A nanobody and the surface of a bacterial hydrolase

The surface our binder covers is mostly loops, which carry histidines, aspartates and several greasy side chains. Beside them, helices present acidic and other polar groups. It belongs to the bacterial UPF0173 metal-dependent hydrolase A2287_00770.

Here is the target: MTVEIKYLGHSAFLIIHNDHSILIDPFLVNSPISVNELNVQDILLTHAHGDHLGDSIEISKEKNATITAIFELANYCSSQGVNANGVNLGGKVPFSWGYAYWLPASHSSSTPEGNYGGSPASILLNIKGVSIYHAGDTGLHYDLKMIGEVYKPDIALLPIGSYYTMGINEAVIAAKWLGSSKVIPIHYNTFPIIQANPEEFKAKIESETKSNCIILKPGELYSV

Here is the starting binder, a nanobody of 121 residues: QVQLQESGGGLVQPGGSLRLSCAASGGTLSASRMSWVRQAPGEGREWVSSIIRFTGITFYADSVKGRFTIARDNVKNTLYLLMDSLKSDDTAVYYCAKEVYLESHPLVDHWGQGTQVTVSS

Backbone model:
Amino acid sequence: MTVEIKYLGHSAFLIIHNDHSILIDPFLVNSPISVNELNVQDILLTHAHGDHLGDSIEISKEKNATITAIFELANYCSSQGVNANGVNLGGKVPFSWGYAYWLPASHSSSTPEGNYGGSPASILLNIKGVSIYHAGDTGLHYDLKMIGEVYKPDIALLPIGSYYTMGINEAVIAAKWLGSSKVIPIHYNTFPIIQANPEEFKAKIESETKSNCIILKPGELYSV
Amino acid sequence: QVQLQESGGGLVQPGGSLRLSCAASGGTLSASRMSWVRQAPGEGREWVSSIIRFTGITFYADSVKGRFTIARDNVKNTLYLLMDSLKSDDTAVYYCAKEVYLESHPLVDHWGQGTQVTVSS
Repeated sequence: MTVEIKYLGHSAFLIIHNDHSILIDPFLVNSPISVNELNVQDILLTHAHGDHLGDSIEISKEKNATITAIFELANYCSSQGVNANGVNLGGKVPFSWGYAYWLPASHSSSTPEGNYGGSPASILLNIKGVSIYHAGDTGLHYDLKMIGEVYKPDIALLPIGSYYTMGINEAVIAAKWLGSSKVIPIHYNTFPIIQANPEEFKAKIESETKSNCIILKPGELYSV
Repeated sequence: QVQLQESGGGLVQPGGSLRLSCAASGGTLSASRMSWVRQAPGEGREWVSSIIRFTGITFYADSVKGRFTIARDNVKNTLYLLMDSLKSDDTAVYYCAKEVYLESHPLVDHWGQGTQVTVSS
């Protein structure tokens, strides 16, 4: 019936509908959720940076979960002995629970060893008719406007930490372009250099856009 | 909060061997990388070796390659540095470090207290 969106901290999410569980960017440092507590079938990665790849290989081994990512990152994961499917930007990727797209992001992507990680990406997933857009790590870029017009995501997960990604002001513009009814801030307050006030973001979102802002603490969830 | 405690240092003759240990306590580690760094008297810190937690991939400074081996015991939550063919230039305080990634930058999250290694005839 419902789709549950559980924030695990930083950029990590667990998306749940019935017996489908999808994990996105599982960097679980300081998360209240441990690997042993997860029941997950699919792991989706936006890009190869260590604070997004995170614990994916361990989780994939322990839970027999399949990793899906941009081709070079998927190959990296496969080389570590886990099941991985490589994709690229713009194609519809079918899953048992629906589908996903890997879409552009304005960032970079390298493995923890410093090797090329393929294109950085955002992910639009559709699970039983609910569309969720995980922006990944990104600056503000015009493809966000195209994504809003073409894919019309119901919920957008947007970085606000600045320095490496959009800050609050850029993320408000992104929210306007995406047009989602709900936005959730991510990638903030997990390291000293990416500090942001989520209440400031919420106030601007709700005064300057048609979206509502849902602020989640790690471990909290939002039901759709 | 994670605490890191090194041990295994001491006095050894040139050509000898030592095994350094770094035990972690006070929490479950979700470190991306663990490293050994050393500091000789009057000098800055010099990176020695690193291991990526989940892949097991290891890296070594040229000065120790072939002589030192980094290893991790996940059951004991302990990092090791096996040091063979020791030279007087290896004399230093050896620190372990827990690192996490932000982007491609490994950032030291916690340092250990250090253990003294002295190579002297």

All structures and outcomes here are computed, and none has been confirmed by experiment. Residues are numbered sequentially along each chain, without an antibody numbering scheme, and CDR1, CDR2 and CDR3 are the nanobody's variable loops. Each step applies its swaps to the baseline, the best design so far.

1. Suppose I claim that L102V with E103L, both in CDR3, would impair recognition of the target. True? True, predicted recognition is severely impaired. In the baseline, binder Leu102 rests against target Tyr164 and Phe191, while binder Glu103 hydrogen-bonds to target His49 and His107 and, through its backbone, to Asp51. The variant cannot be placed reliably on the target. Shorter reach at 102 or lost polarity at 103 could be responsible, and we keep neither swap.

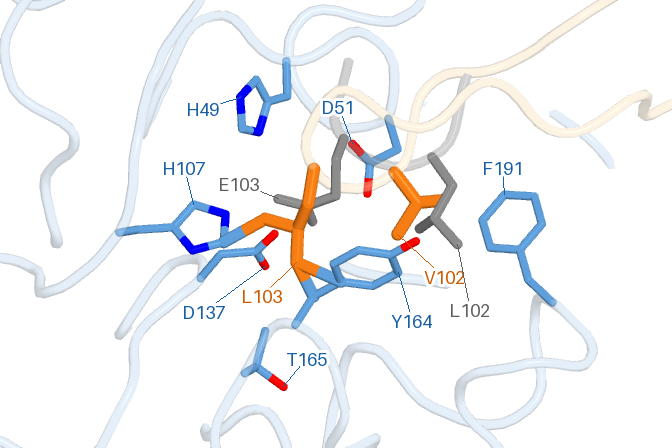
L102V and E103L, with old side chains in gray, new ones in orange, and target residues including His49, His107, Tyr164 and Phe191 in blue. Throughout, dashed lines are the polar contacts of just the one model drawn; a bond that most other predictions lack is treated as absent in the text.

2. Does E103L with L107W render the binder less effective? Yes, far less effective in the prediction, so the baseline stands. Binder Leu107, also in CDR3, originally leans on target Phe191, but now no convincing complex forms. Leucine cannot make glutamate's side-chain hydrogen bonds, and tryptophan may be too bulky for its place.

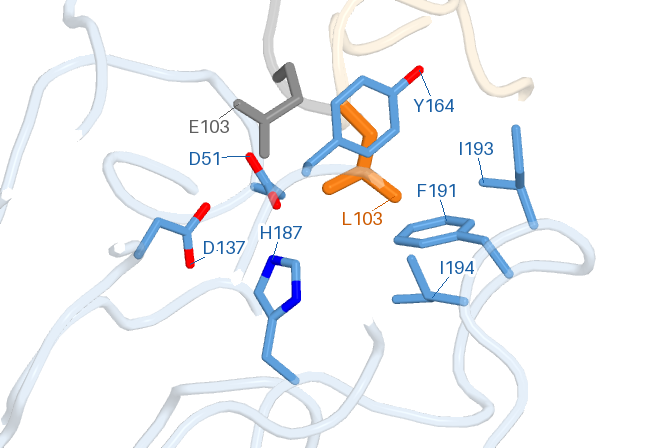
E103L among target residues including Asp51, Asp137, Tyr164 and His187.

3. Compare the F54S variant with the baseline: which binds more tightly? Neither; they are predicted to be about equivalent. Binder Phe54, in CDR2, lies against the target's helical Asp55 and Glu58. Serine keeps no lasting contact, while binder Ser30 gains a hydrogen bond to that aspartate. Perhaps the ring adds little, or the new bond offsets its loss. Phenylalanine stays.

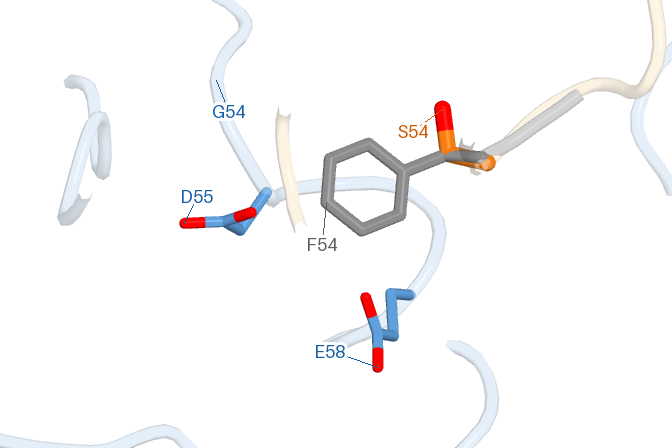
F54S beside target Gly54, Asp55 and Glu58.

4. L102W with E103N would impair recognition: true or false? True, the predicted loss is large, and we set the pair aside. The baseline's contacts with target His49, His107, Tyr164 and Phe191 give way to an uncertain placement. Asparagine is polar but shorter than glutamate and uncharged, so polarity alone may not suffice. Crowding by tryptophan could equally explain the result.

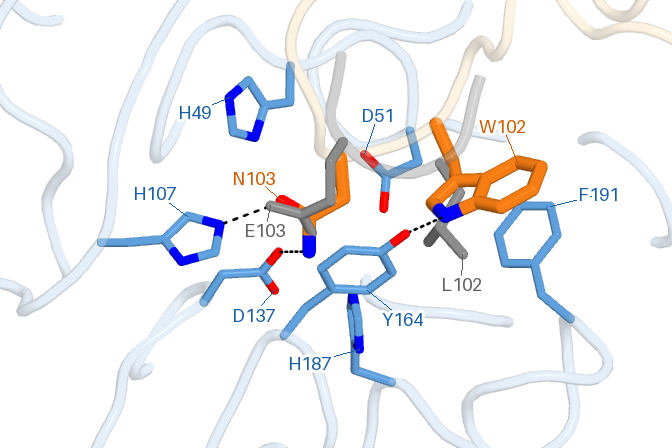
L102W and E103N with target His49, His107, Tyr164, Phe191 and their neighbors.

5. Does Y101F, in CDR3, make the binder less effective? No, it is modelled as about equally effective. Binder Tyr101 sits against target Gly50 and Pro112 and hydrogen-bonds to the proline's backbone. Phenylalanine gives up that bond but retains both ring contacts, suggesting that the hydroxyl is dispensable. The baseline is unchanged.

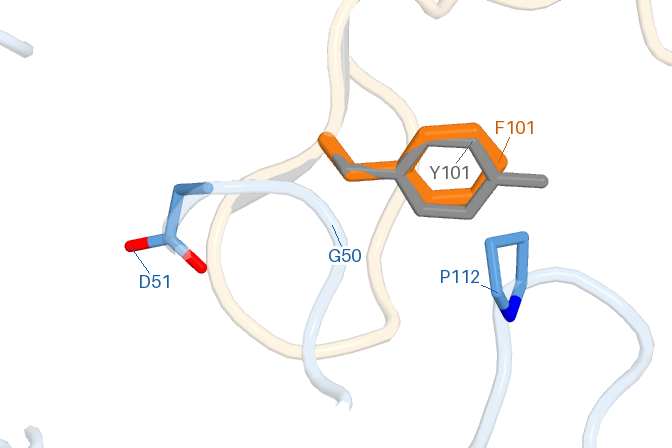
Y101F next to target Gly50, Asp51 and Pro112.

6. Which holds the target more tightly, the baseline or a variant with S104G and L107R? The baseline does, by a wide predicted margin, and we retain it. Its Ser104 hydrogen-bonds to target Ser110 and its Leu107 meets target Phe191, whereas the variant finds no dependable position. Glycine removes a hydroxyl and may loosen CDR3, and arginine brings charge to a greasy contact. We cannot separate their effects.

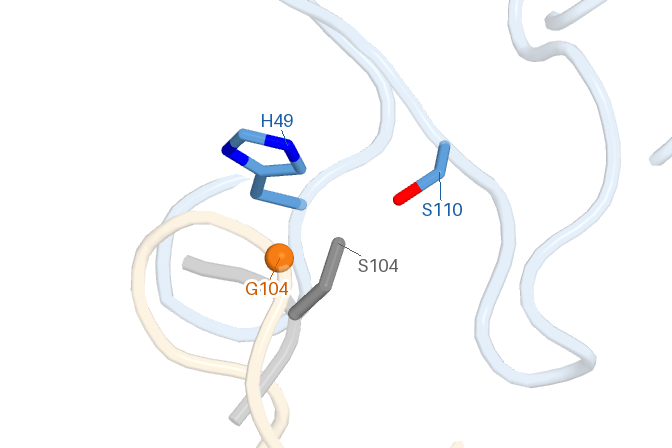
S104G near target His49 and Ser110.

7. Would it be true to say that Y101R with E103H impairs recognition? It would: computed recognition falls sharply, and both swaps are dropped. There is no trustworthy complex to inspect. Arginine may fit target Gly50 and Pro112 less well than a ring does, and histidine may fail to reproduce glutamate's bonds to the target histidines.

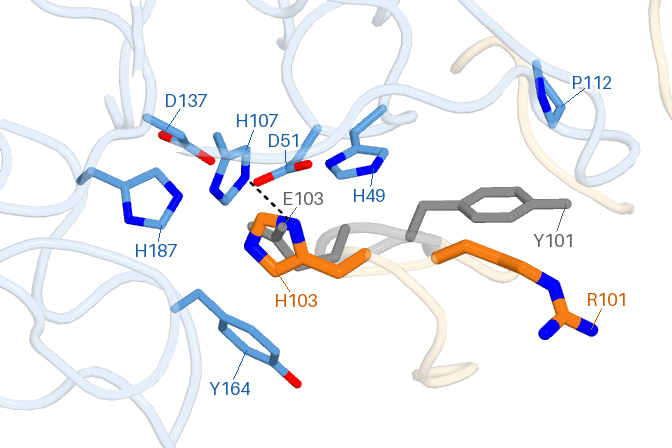
Y101R and E103H amid target residues including His49, His107 and Pro112.

8. Does pairing R53W in CDR2 with Y101F render the binder less effective? No, it is predicted to be more effective, and this becomes the baseline. Binder Arg53 only grazes target Glu58, and tryptophan has no consistent partner. Binder Phe101 keeps the ring contacts. Elsewhere, binder Ser30 gains hydrogen bonds to target Asp55 and Glu58, while binder Glu103 loses a backbone bond to target Gly50. Since Y101F alone is neutral, R53W probably makes the difference, perhaps indirectly by changing how the loops settle.

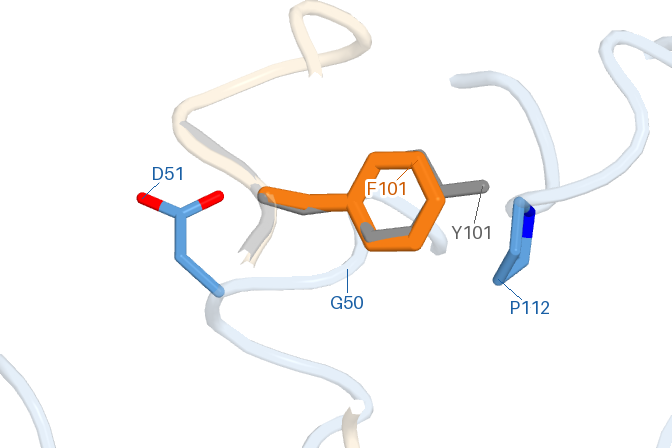
Y101F with target Gly50, Asp51 and Pro112.

9. Set F54S against this new baseline: which binds more tightly? Neither; the predictions look much alike, so the swap is not adopted. Binder Phe54 now lies along target Ile57, Glu58 and Lys61. Serine merely brushes target Ile57 and Gln80, while binder Ala31 picks up target Phe27. Again the large ring seems unnecessary.

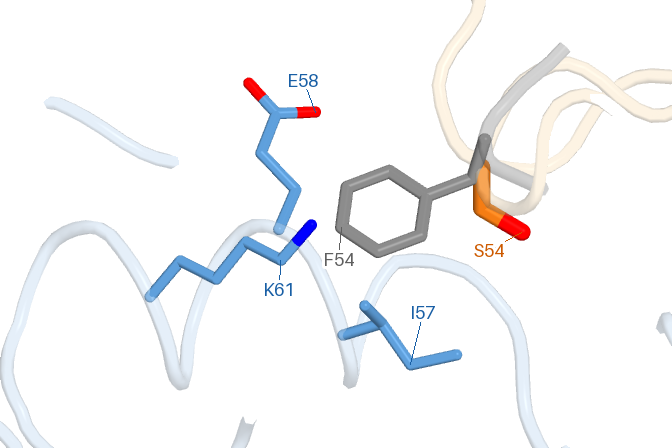
F54S alongside target Ile57, Glu58 and Lys61.

10. F54S with L107I would impair recognition. True? Not true; predicted recognition improves, and both swaps carry forward. Serine behaves as in the previous step, which points to L107I as the difference, at least in this pairing. Leucine and isoleucine both touch target Phe191, so the contacts do not explain the gain. Isoleucine's different branching may suit the loop better.

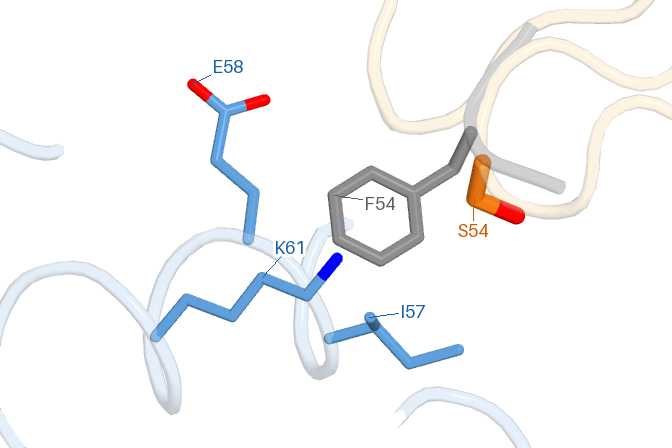
F54S in a view of target Ile57, Glu58 and Lys61.

11. Do S30K in CDR1 and I52A in CDR2 leave the binder less effective? Yes, much less by prediction, and neither is kept. Lysine forms a salt bridge with target Glu58 but forfeits serine's hydrogen bonds to Asp55 and Glu58, and binder Thr28 also loses its bond to that glutamate. Alanine gives up isoleucine's contact with target Pro112 and Glu113. An attractive charge pair apparently cannot repay these combined losses.

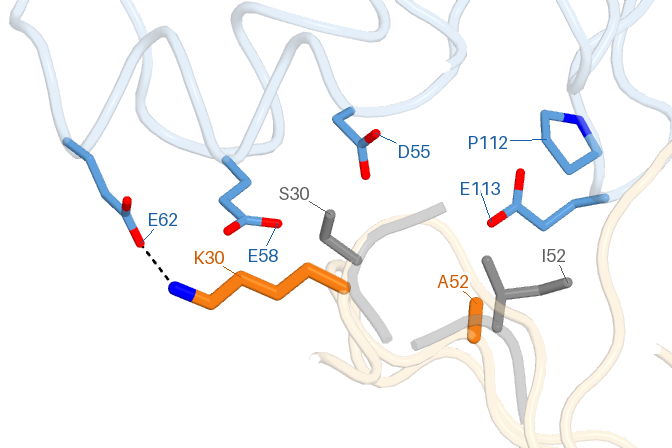
S30K and I52A with target Asp55, Glu58, Glu62, Pro112 and Glu113.

12. Compare the baseline with a variant carrying T55I and I57N in CDR2: which binds more tightly? The baseline is expected to, and it stays. Binder Thr55 touches target Tyr76 and Gln80 and hydrogen-bonds to Glu113. Isoleucine touches Gln80 and Glu113 but has no hydroxyl to offer. Binder Ile57 rests on the same glutamate, which asparagine hardly reaches. Either loss may matter, even though binder Glu103 regains its backbone bond to target Gly50.

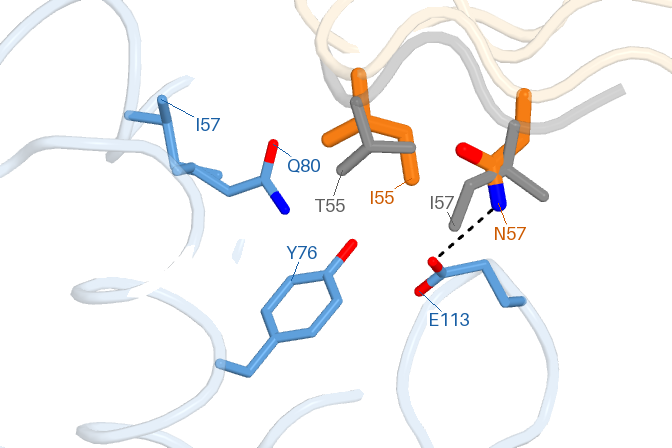
T55I and I57N near target Ile57, Tyr76, Gln80 and Glu113.

13. Take the claim that I57K with H105I would impair recognition. Does it hold? No; modelled recognition improves, and the pair joins the baseline. Binder Lys57 lies against target Glu113 as isoleucine does, and the opposite charges may help, although no salt bridge appears. In CDR3, binder His105 has no stable partner, whereas isoleucine settles against target Tyr164, plausibly extending the hydrophobic contact. Either swap, or both, could supply the gain.

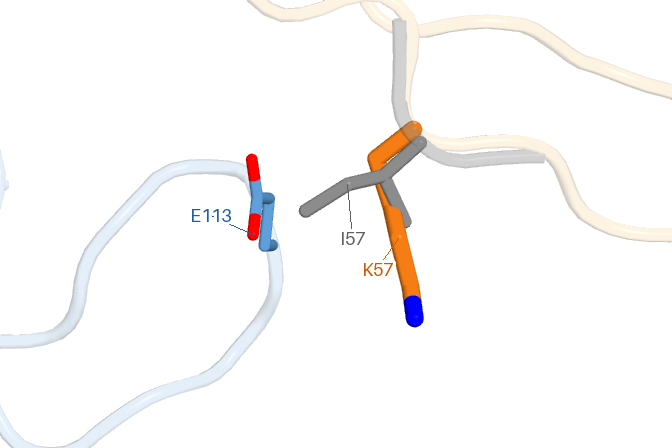
I57K beside target Glu113.

14. Does S30I render the binder less effective? Yes, predicted binding is far weaker, so serine stays. Isoleucine still touches target Glu58, but the hydrogen bonds to it and to Asp55 vanish, as does the backbone bond from binder Ala31 to that aspartate. This lone swap suggests that the acidic helix favors a small hydrogen-bond donor here, which also fits step 11.

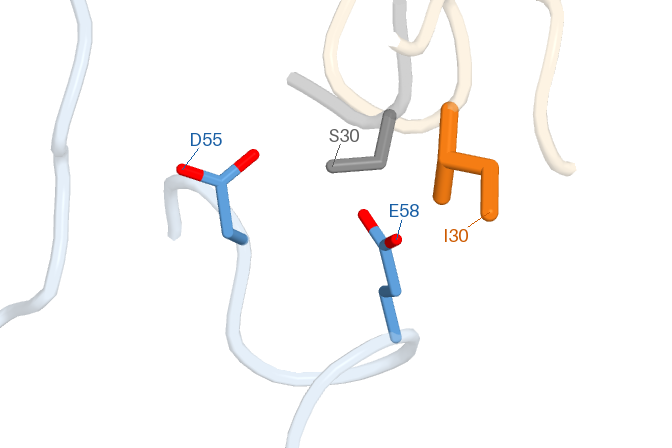
S30I with target Asp55 and Glu58.

15. Between the T55S variant and the baseline, which binds more tightly? The variant does, according to the prediction, and we adopt it. Serine preserves threonine's hydrogen bond to target Glu113 and its contact with Gln80. Its backbone now also bonds to that glutamine, as does binder Ser54. Shedding a methyl group while keeping the hydroxyl may let CDR2 sit more snugly.

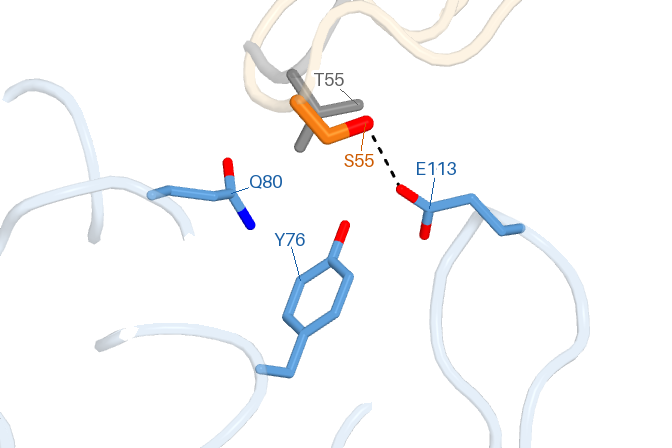
T55S among target Tyr76, Gln80 and Glu113.

The best design overall carries R53W, F54S, T55S, I57K, Y101F, H105I and L107I. It is predicted to bind far better than the start, with a confidently modelled interface.

Its sequence is: QVQLQESGGGLVQPGGSLRLSCAASGGTLSASRMSWVRQAPGEGREWVSSIIWSSGKTFYADSVKGRFTIARDNVKNTLYLLMDSLKSDDTAVYYCAKEVFLESIPIVDHWGQGTQVTVSS

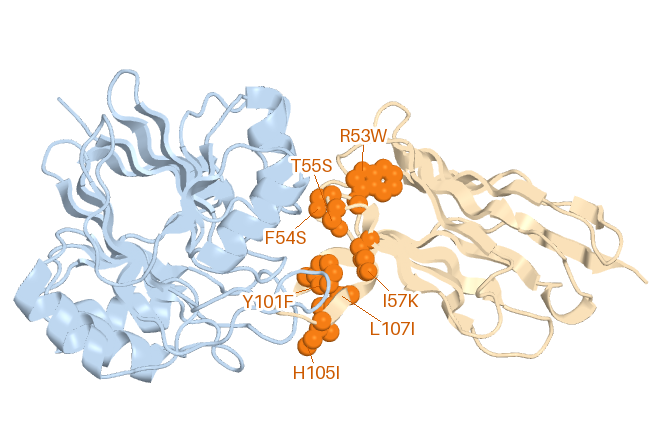
The whole final complex, with the target in pale blue, the binder in pale orange and side chains that differ from the start as orange spheres.

So what does this target want from a binder? Against its loops, the predictions favor a largely hydrophobic CDR3. Binder Val100, Leu102, Ile105 and Ile107 together cover target Phe27, Val29, Tyr164 and Phe191, and an aromatic ring at binder position 101 meets target Gly50 and Pro112. Among these sit binder Glu103, bonded to the target histidines, and Ser104, bonded to target Ser110. Every variant altering binder position 102, 103 or 104 fares far worse, including those with tryptophan or arginine at 107, though none of these swaps is tested alone.

Toward the helices and target Glu113, the predictions favor small hydroxyl side chains, with serine at binder positions 30 and 55. Position 54 accepts serine or phenylalanine, and the favored CDR2 also has Ile52 and Lys57 against the target, with Trp53 apparently helping indirectly. For predicted binding, avoid disturbing the center of CDR3, and avoid trading the hydroxyls at 30 and 55 for larger side chains, even where a salt bridge is on offer.